Side-chain replacements in a nanobody against a DUF1844 protein

The nanobody covered a helical face of a DUF1844 domain-containing protein from an Acidobacteriota bacterium, together with the loops at either end and part of another helix. This surface combined exposed leucines with small polar and charged residues. All structures and binding outcomes described here were predicted by computation, and none was measured.

Target sequence: MADQPQITFTLFVLSLAASAEIHLGSLPPPGSDKPQPPNLKAASHLIEVLAMLKDKTSGNLDEDEERRVDSVLYDLRLRFVEASGGEKRVVEP

Starting nanobody: QVQLVESGGGLVQAGGSLRLSCAASGRTFILYAMGWFRQAQGKEREFVATIILRYGDTYYTNSVKGRFTISRDDATNTVYLQMNSLKPEDTAIYYCAAKRDPLDLNVNSPSTYAYWGQGTQVTVSS

Predicted structure:
Amino acid sequence: MADQPQITFTLFVLSLAASAEIHLGSLPPPGSDKPQPPNLKAASHLIEVLAMLKDKTSGNLDEDEERRVDSVLYDLRLRFVEASGGEKRVVEP
Amino acid sequence: QVQLVESGGGLVQAGGSLRLSCAASGRTFILYAMGWFRQAQGKEREFVATIILRYGDTYYTNSVKGRFTISRDDATNTVYLQMNSLKPEDTAIYYCAAKRDPLDLNVNSPSTYAYWGQGTQVTVSS
Repeated sequence: MADQPQITFTLFVLSLAASAEIHLGSLPPPGSDKPQPPNLKAASHLIEVLAMLKDKTSGNLDEDEERRVDSVLYDLRLRFVEASGGEKRVVEP
Repeated sequence: QVQLVESGGGLVQAGGSLRLSCAASGRTFILYAMGWFRQAQGKEREFVATIILRYGDTYYTNSVKGRFTISRDDATNTVYLQMNSLKPEDTAIYYCAAKRDPLDLNVNSPSTYAYWGQGTQVTVSS
């Protein structure tokens, strides 16, 4: 069996998910100890990128990859709704 | 600033098991991943395993898949490496490391990890 590549599809999906969470205000960006105010436009773009990747990879993902991208999209969409409907998504230090 | 402290190393016979622990203290909420690297005498530090703290996903180097399991205890900020079916080639200093940048996709390179423990020796005799 070939060595696991340094970059995997799942790792890429999780990195995009983390970037979306930074923009949603639920995760501090690198170099900061606290979340920043939501940037819903940037968050929406990253969620759309993930949805596009799911569509373009349809039929080429293993079961674990497919479950992960589906769960990430579900969680991000939920957090997007919460961020767009509420004022206090950012956790103060 | 984060401090990492390893424990659990030692001498074990081939085929045996050890469990390493890495306790994180300080501003641990900023960490994205924690993992293990190892360095055998005369060799470069190599990736062993990492766990993405926020999501739980795990990654392993091929030579340890099926034998080593990385896990975490959220309540105590501790990461474990269960090492089963140990071989002499697993002999090394094992280092705990922590990564804070989720946008750096490379979990295998030591250069992407910002915090390091002092290491614990694992010696596997034949």

Residues were numbered sequentially along each chain, without an antibody numbering scheme. Each mutant was made from, and compared with, the running best, initially the starting nanobody.

1. Y59D/L105R was expected to reduce affinity greatly. Binder Tyr59 had rested against target Leu11, and binder Leu105 against target Ile7 and Phe12. The mutant could not be placed reliably, plausibly because both replacements brought charge to nonpolar surfaces.

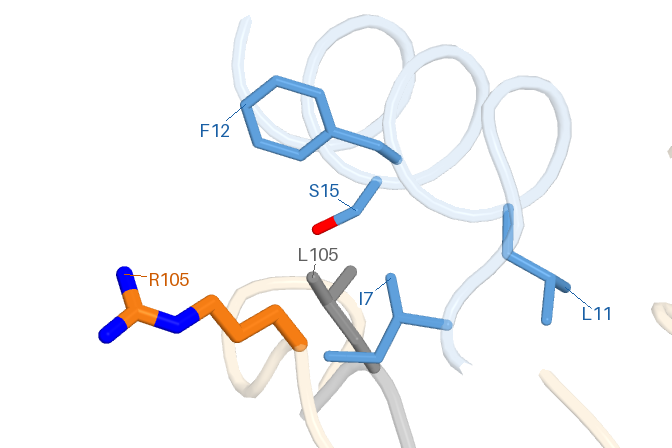
L105R near target Ile7, Leu11 and Phe12, with the old side chain gray, the new one orange and target residues blue. The close-ups each come from a single predicted structure, whose polar contacts are dashed; the text goes by what most predictions agree on, which may be fewer bonds.

2. With R54I/V107W, predicted affinity fell sharply. Binder Arg54 had formed a salt bridge with target Glu21, while binder Val107 lay against target Leu11. No dependable binding mode remained, and either lost charge or added bulk could have been responsible.

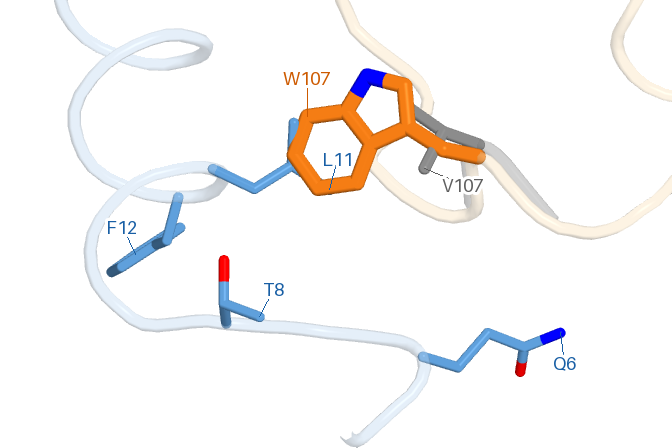
V107W, overlaid on the earlier pose, near target Gln6, Thr8, Leu11 and Phe12.

3. The Y55H/N106D mutant was expected to be a weaker binder. Binder Tyr55 had covered target Leu14 and hydrogen-bonded to Glu21 and the Ala18 backbone, whereas binder Asn106 only grazed target Ile7. The shorter histidine may have failed to span those partners, although the mutant's placement was uncertain.

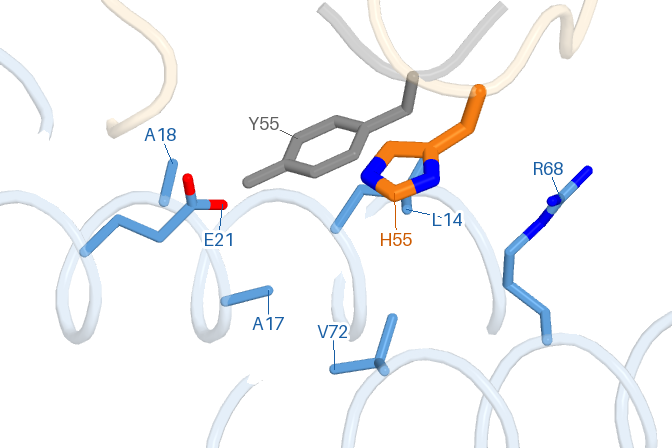
Y55H among target Leu14, Ala17, Ala18 and Glu21.

4. I52W left predicted affinity about unchanged. Tryptophan settled against target Leu11 and Leu14, which isoleucine had scarcely reached, and binder Tyr55 gained a hydrogen bond to target Asp75. The added contact brought no evident benefit, and the replacement was not kept.

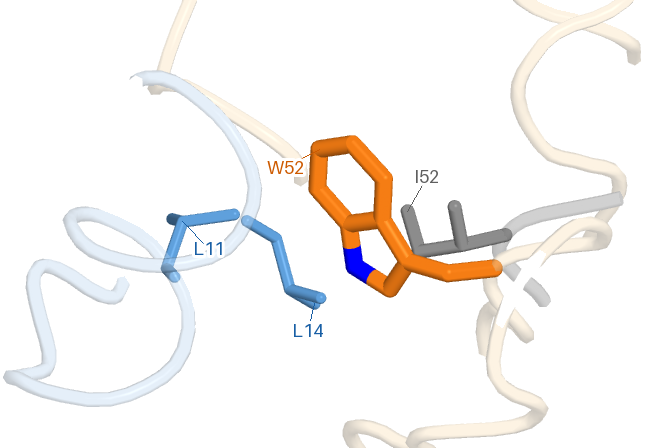
I52W beside target Leu11 and Leu14.

5. N108D was expected to have little effect on affinity. Asparagine had brushed target Gln6, and aspartate lay against target Gln4 instead. This loop seemed to tolerate a nearby negative charge without rewarding it.

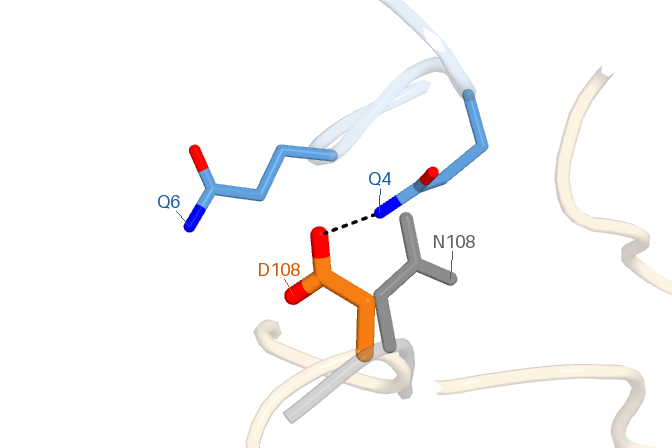
N108D beside target Gln4 and Gln6.

6. Predicted affinity dropped steeply for I52V/L105K. Binder Ile52 had made only marginal contact, whereas Leu105 had sat on target Ile7 and Phe12. As with L105R, no reliable complex emerged, suggesting that this hydrophobic patch disfavored charge, though neither replacement was tested alone.

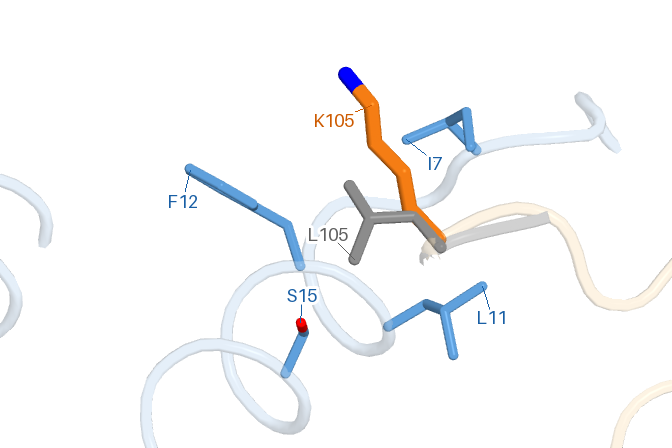
L105K, overlaid on the earlier pose, near target Ile7, Leu11 and Phe12.

7. Y55I/T112W was expected to be a much weaker binder. Binder Thr112 had made no lasting contact, so the likelier cause was the loss of Tyr55, whose hydrogen bonds to target Ala18 and Glu21 an isoleucine side chain could not supply. The modelled complex was too uncertain to confirm this.

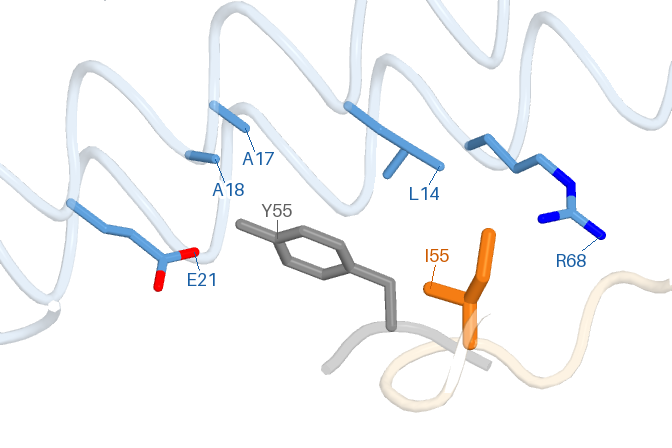
Y55I among target Leu14, Ala17, Ala18 and Glu21.

8. R54Q was expected to reduce affinity severely. Neutral glutamine could not preserve the salt bridge to target Glu21, and the binder had no well-defined position. That attraction apparently outweighed any repulsion between binder Arg54 and nearby target Arg79.

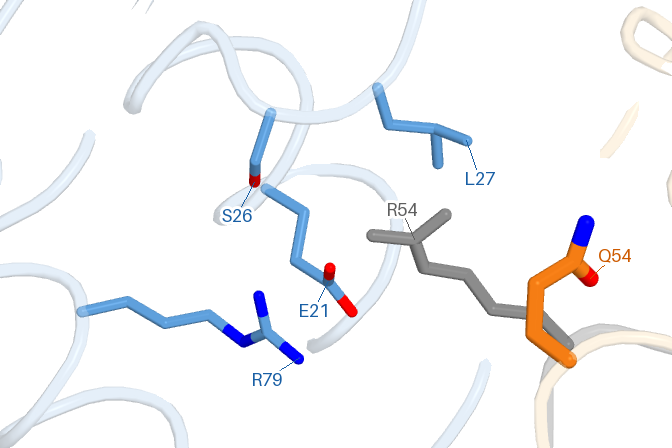
R54Q, overlaid on the earlier pose, near target Glu21, Ser26, Leu27 and Arg79.

9. For I30Y/N108Q, predicted affinity stayed about level. Binder Tyr30 reached target Pro28 and hydrogen-bonded to the backbone of Asp33, a residue isoleucine had only skimmed, while binder Gln108 lay more fully against target Gln6. Despite these contacts, the starting nanobody remained the running best.

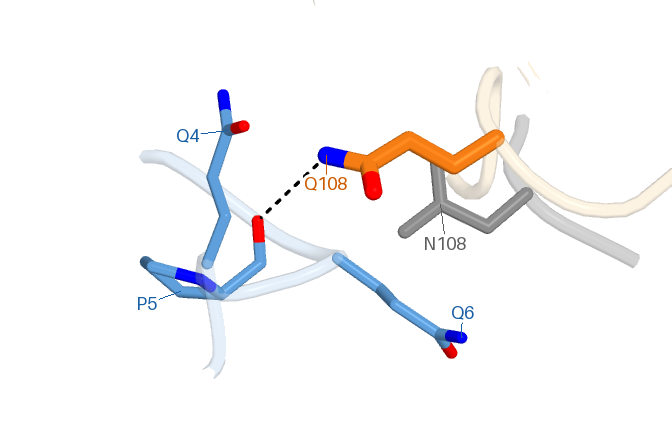
N108Q beside target Gln4, Pro5 and Gln6.

10. F29P/L103F was expected to enhance affinity and became the running best. Binder Leu103 had contacted target Ser19, and phenylalanine extended this to Ile22 and Pro30. Binder position 29 stayed peripheral, and Arg27 lost its salt bridge to target Asp33. Broader aromatic packing may have driven the gain, but proline could also have stiffened CDR1.

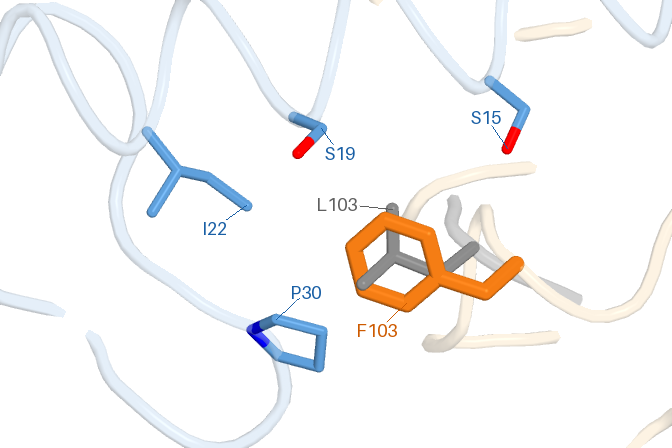
L103F among target Ser15, Ser19, Ile22 and Pro30.

11. With Y32D, predicted affinity fell. Tyrosine had lightly touched target Leu14, Ser15 and Ala18, whereas aspartate made no persistent contact. Binder Tyr55 and Pro102 also lost their hydrogen bonds to target Ala18 and Ser15, respectively, suggesting that the ring had supported its neighbors.

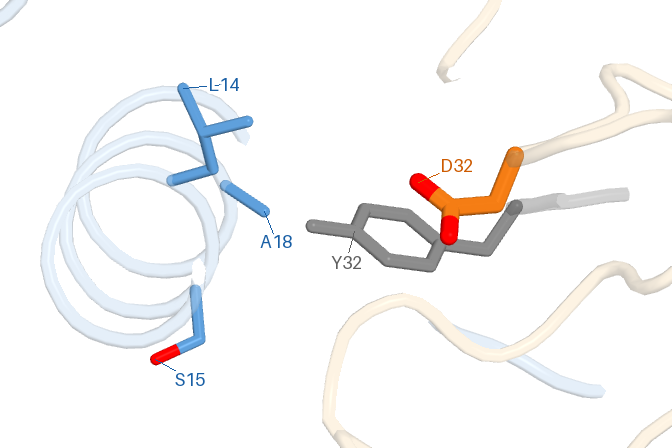
Y32D near target Leu14, Ser15 and Ala18.

12. R54I, now made alone, was expected to give a weaker binder. The salt bridge to target Glu21 and a hydrogen bond to the target Ser26 backbone disappeared, leaving a glancing contact with Leu27. Together with R54Q, this pointed to a need for a long, positively charged side chain.

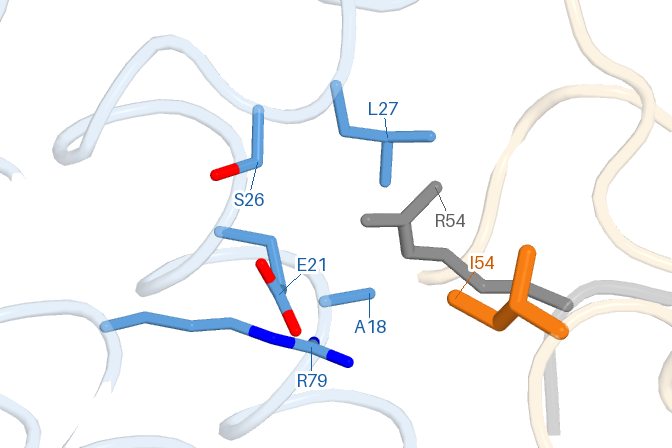
R54I near target Glu21, Ser26, Leu27 and Arg79.

13. D57G caused a large fall in predicted affinity. Binder Asp57 had lain against target Leu14 and formed a salt bridge with target Arg68. Glycine offered neither interaction and may have loosened CDR2, consistent with the absence of a convincing pose.

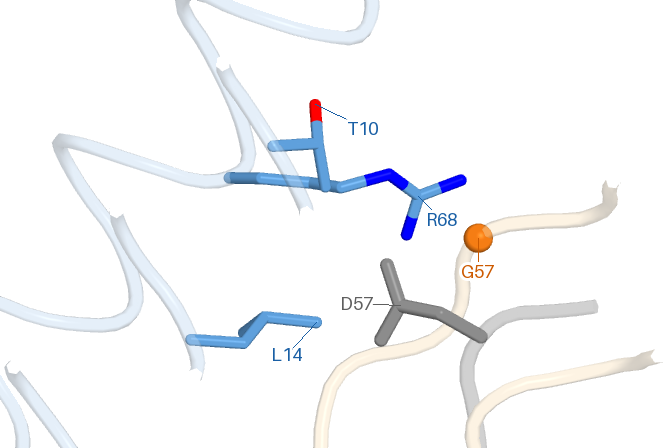
D57G near target Thr10, Leu14 and Arg68.

14. P29Y/F103Y was expected to reduce affinity. Binder Tyr103 kept the partners of phenylalanine, and Tyr29 gained contacts with target Pro28 and Asp33, although binder Arg54 lost its packing against target Leu27. The contacts did not clearly explain the decline; a poorly accommodated hydroxyl or the loss of proline's rigidity might have contributed.

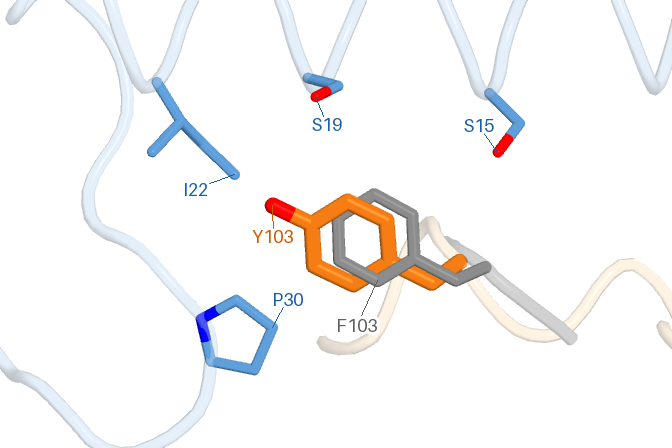
F103Y among target Ser15, Ser19, Ile22 and Pro30.

15. Predicted affinity declined with P29S/N108P. Binder Ser29 had no stable contact, Pro108 met target Pro5 in place of Gln6, and binder Ile30 shifted from target Pro28 to Asp33. Both mutants that removed binder Pro29 thus fared worse, hinting that it helped, though each carried a second replacement.

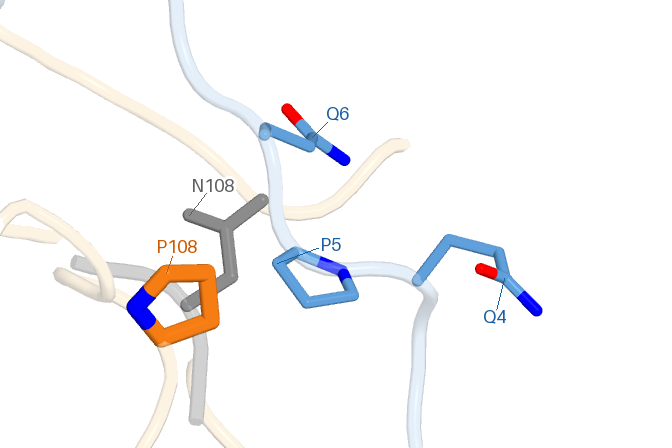
N108P beside target Gln4, Pro5 and Gln6.

16. With R100L, predicted affinity rose, and the replacement was carried forward. Arginine had only grazed target Pro30 and Gly31, and leucine likewise only grazed Pro30. However, binder Pro29 now nestled against target Ser32, whose backbone hydrogen-bonded to that of binder Ile30. Removing a long, charged side chain may have let the two loops settle together.

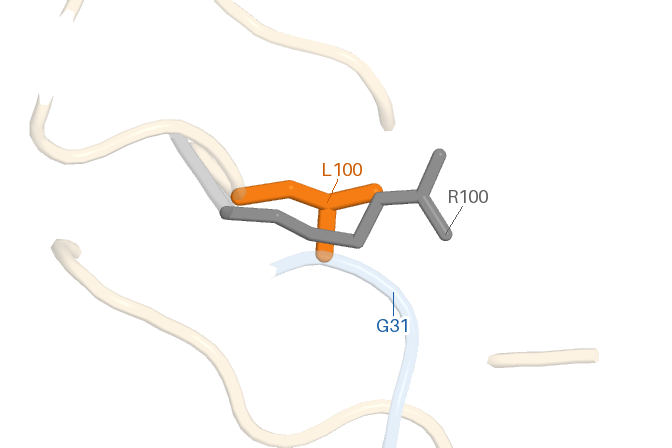
R100L near target Gly31.

17. I30S/K99L was expected to be a stronger binder and became the running best. Serine retained isoleucine's contact with target Pro28 and its backbone bond to Ser32, while binder position 99 made no steady contact before or after. Binder Tyr32 gained packing against target Ala18, but binder Pro102 and Phe103 lost theirs against target Pro30. These exchanges left the gain largely unexplained.

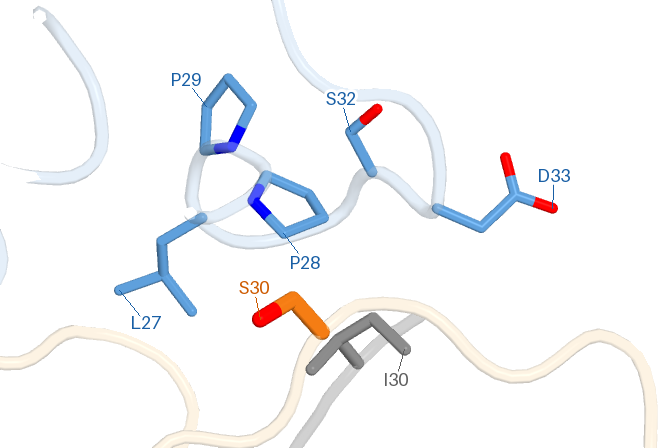
I30S near target Leu27, Pro28, Ser32 and Asp33.

18. S30N/N106K was expected to enhance affinity, and both replacements were kept. Binder Asn30 preserved serine's contacts and added a hydrogen bond to the target Pro28 backbone. Binder Lys106 lay along target Pro5 and Ile7, presumably through its long aliphatic stem, where asparagine had made little contact. Either replacement could have supplied the benefit.

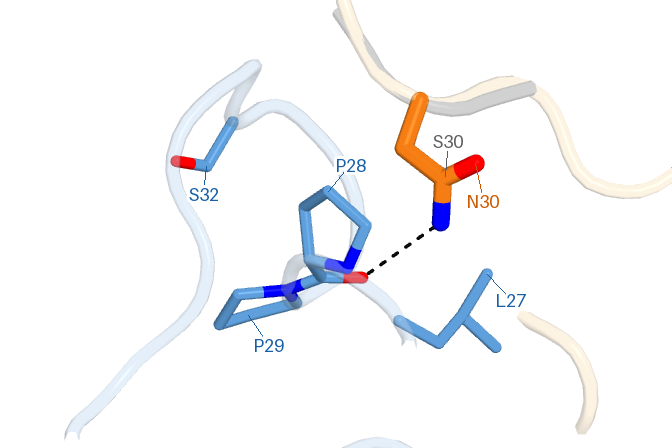
S30N near target Leu27, Pro28, Pro29 and Ser32.

The best design overall carried F29P/I30N/K99L/R100L/L103F/N106K. It had a confidently modelled interface and was expected to be a much stronger binder than the starting nanobody.

Final nanobody: QVQLVESGGGLVQAGGSLRLSCAASGRTPNLYAMGWFRQAQGKEREFVATIILRYGDTYYTNSVKGRFTISRDDATNTVYLQMNSLKPEDTAIYYCAALLDPFDLKVNSPSTYAYWGQGTQVTVSS

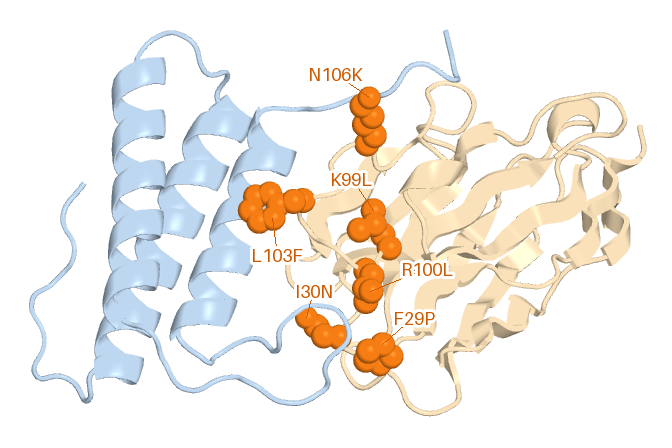
The final complex, with the target pale blue, the binder pale orange and side chains that differ from the start as orange spheres.

Taken together, the predictions favored a CDR2 that matched the target's helical charges, with binder Arg54 facing target Glu21 and binder Asp57 facing target Arg68. Between them, binder Tyr55 supplied both packing and hydrogen bonds. The target's hydrophobic patch of Ile7, Leu11 and Phe12 appeared to suit the binder's Tyr59, Leu105 and Val107, while the helix around target Ser15 to Ser19 accommodated the rings of binder Tyr32, Pro102 and Phe103.

Beside the target's proline-rich loop, the predictions preferred leucine to arginine at binder position 100. The binder's Pro29, Asn30, Leu99, Phe103 and Lys106 were also favored, though only as members of paired replacements. The predictions argued against removing either CDR2 salt bridge or placing aspartate at binder position 32 and, less directly, against replacing Tyr55 or putting charge at 105. Extra contact alone, as at binder position 52, did not ensure higher predicted affinity.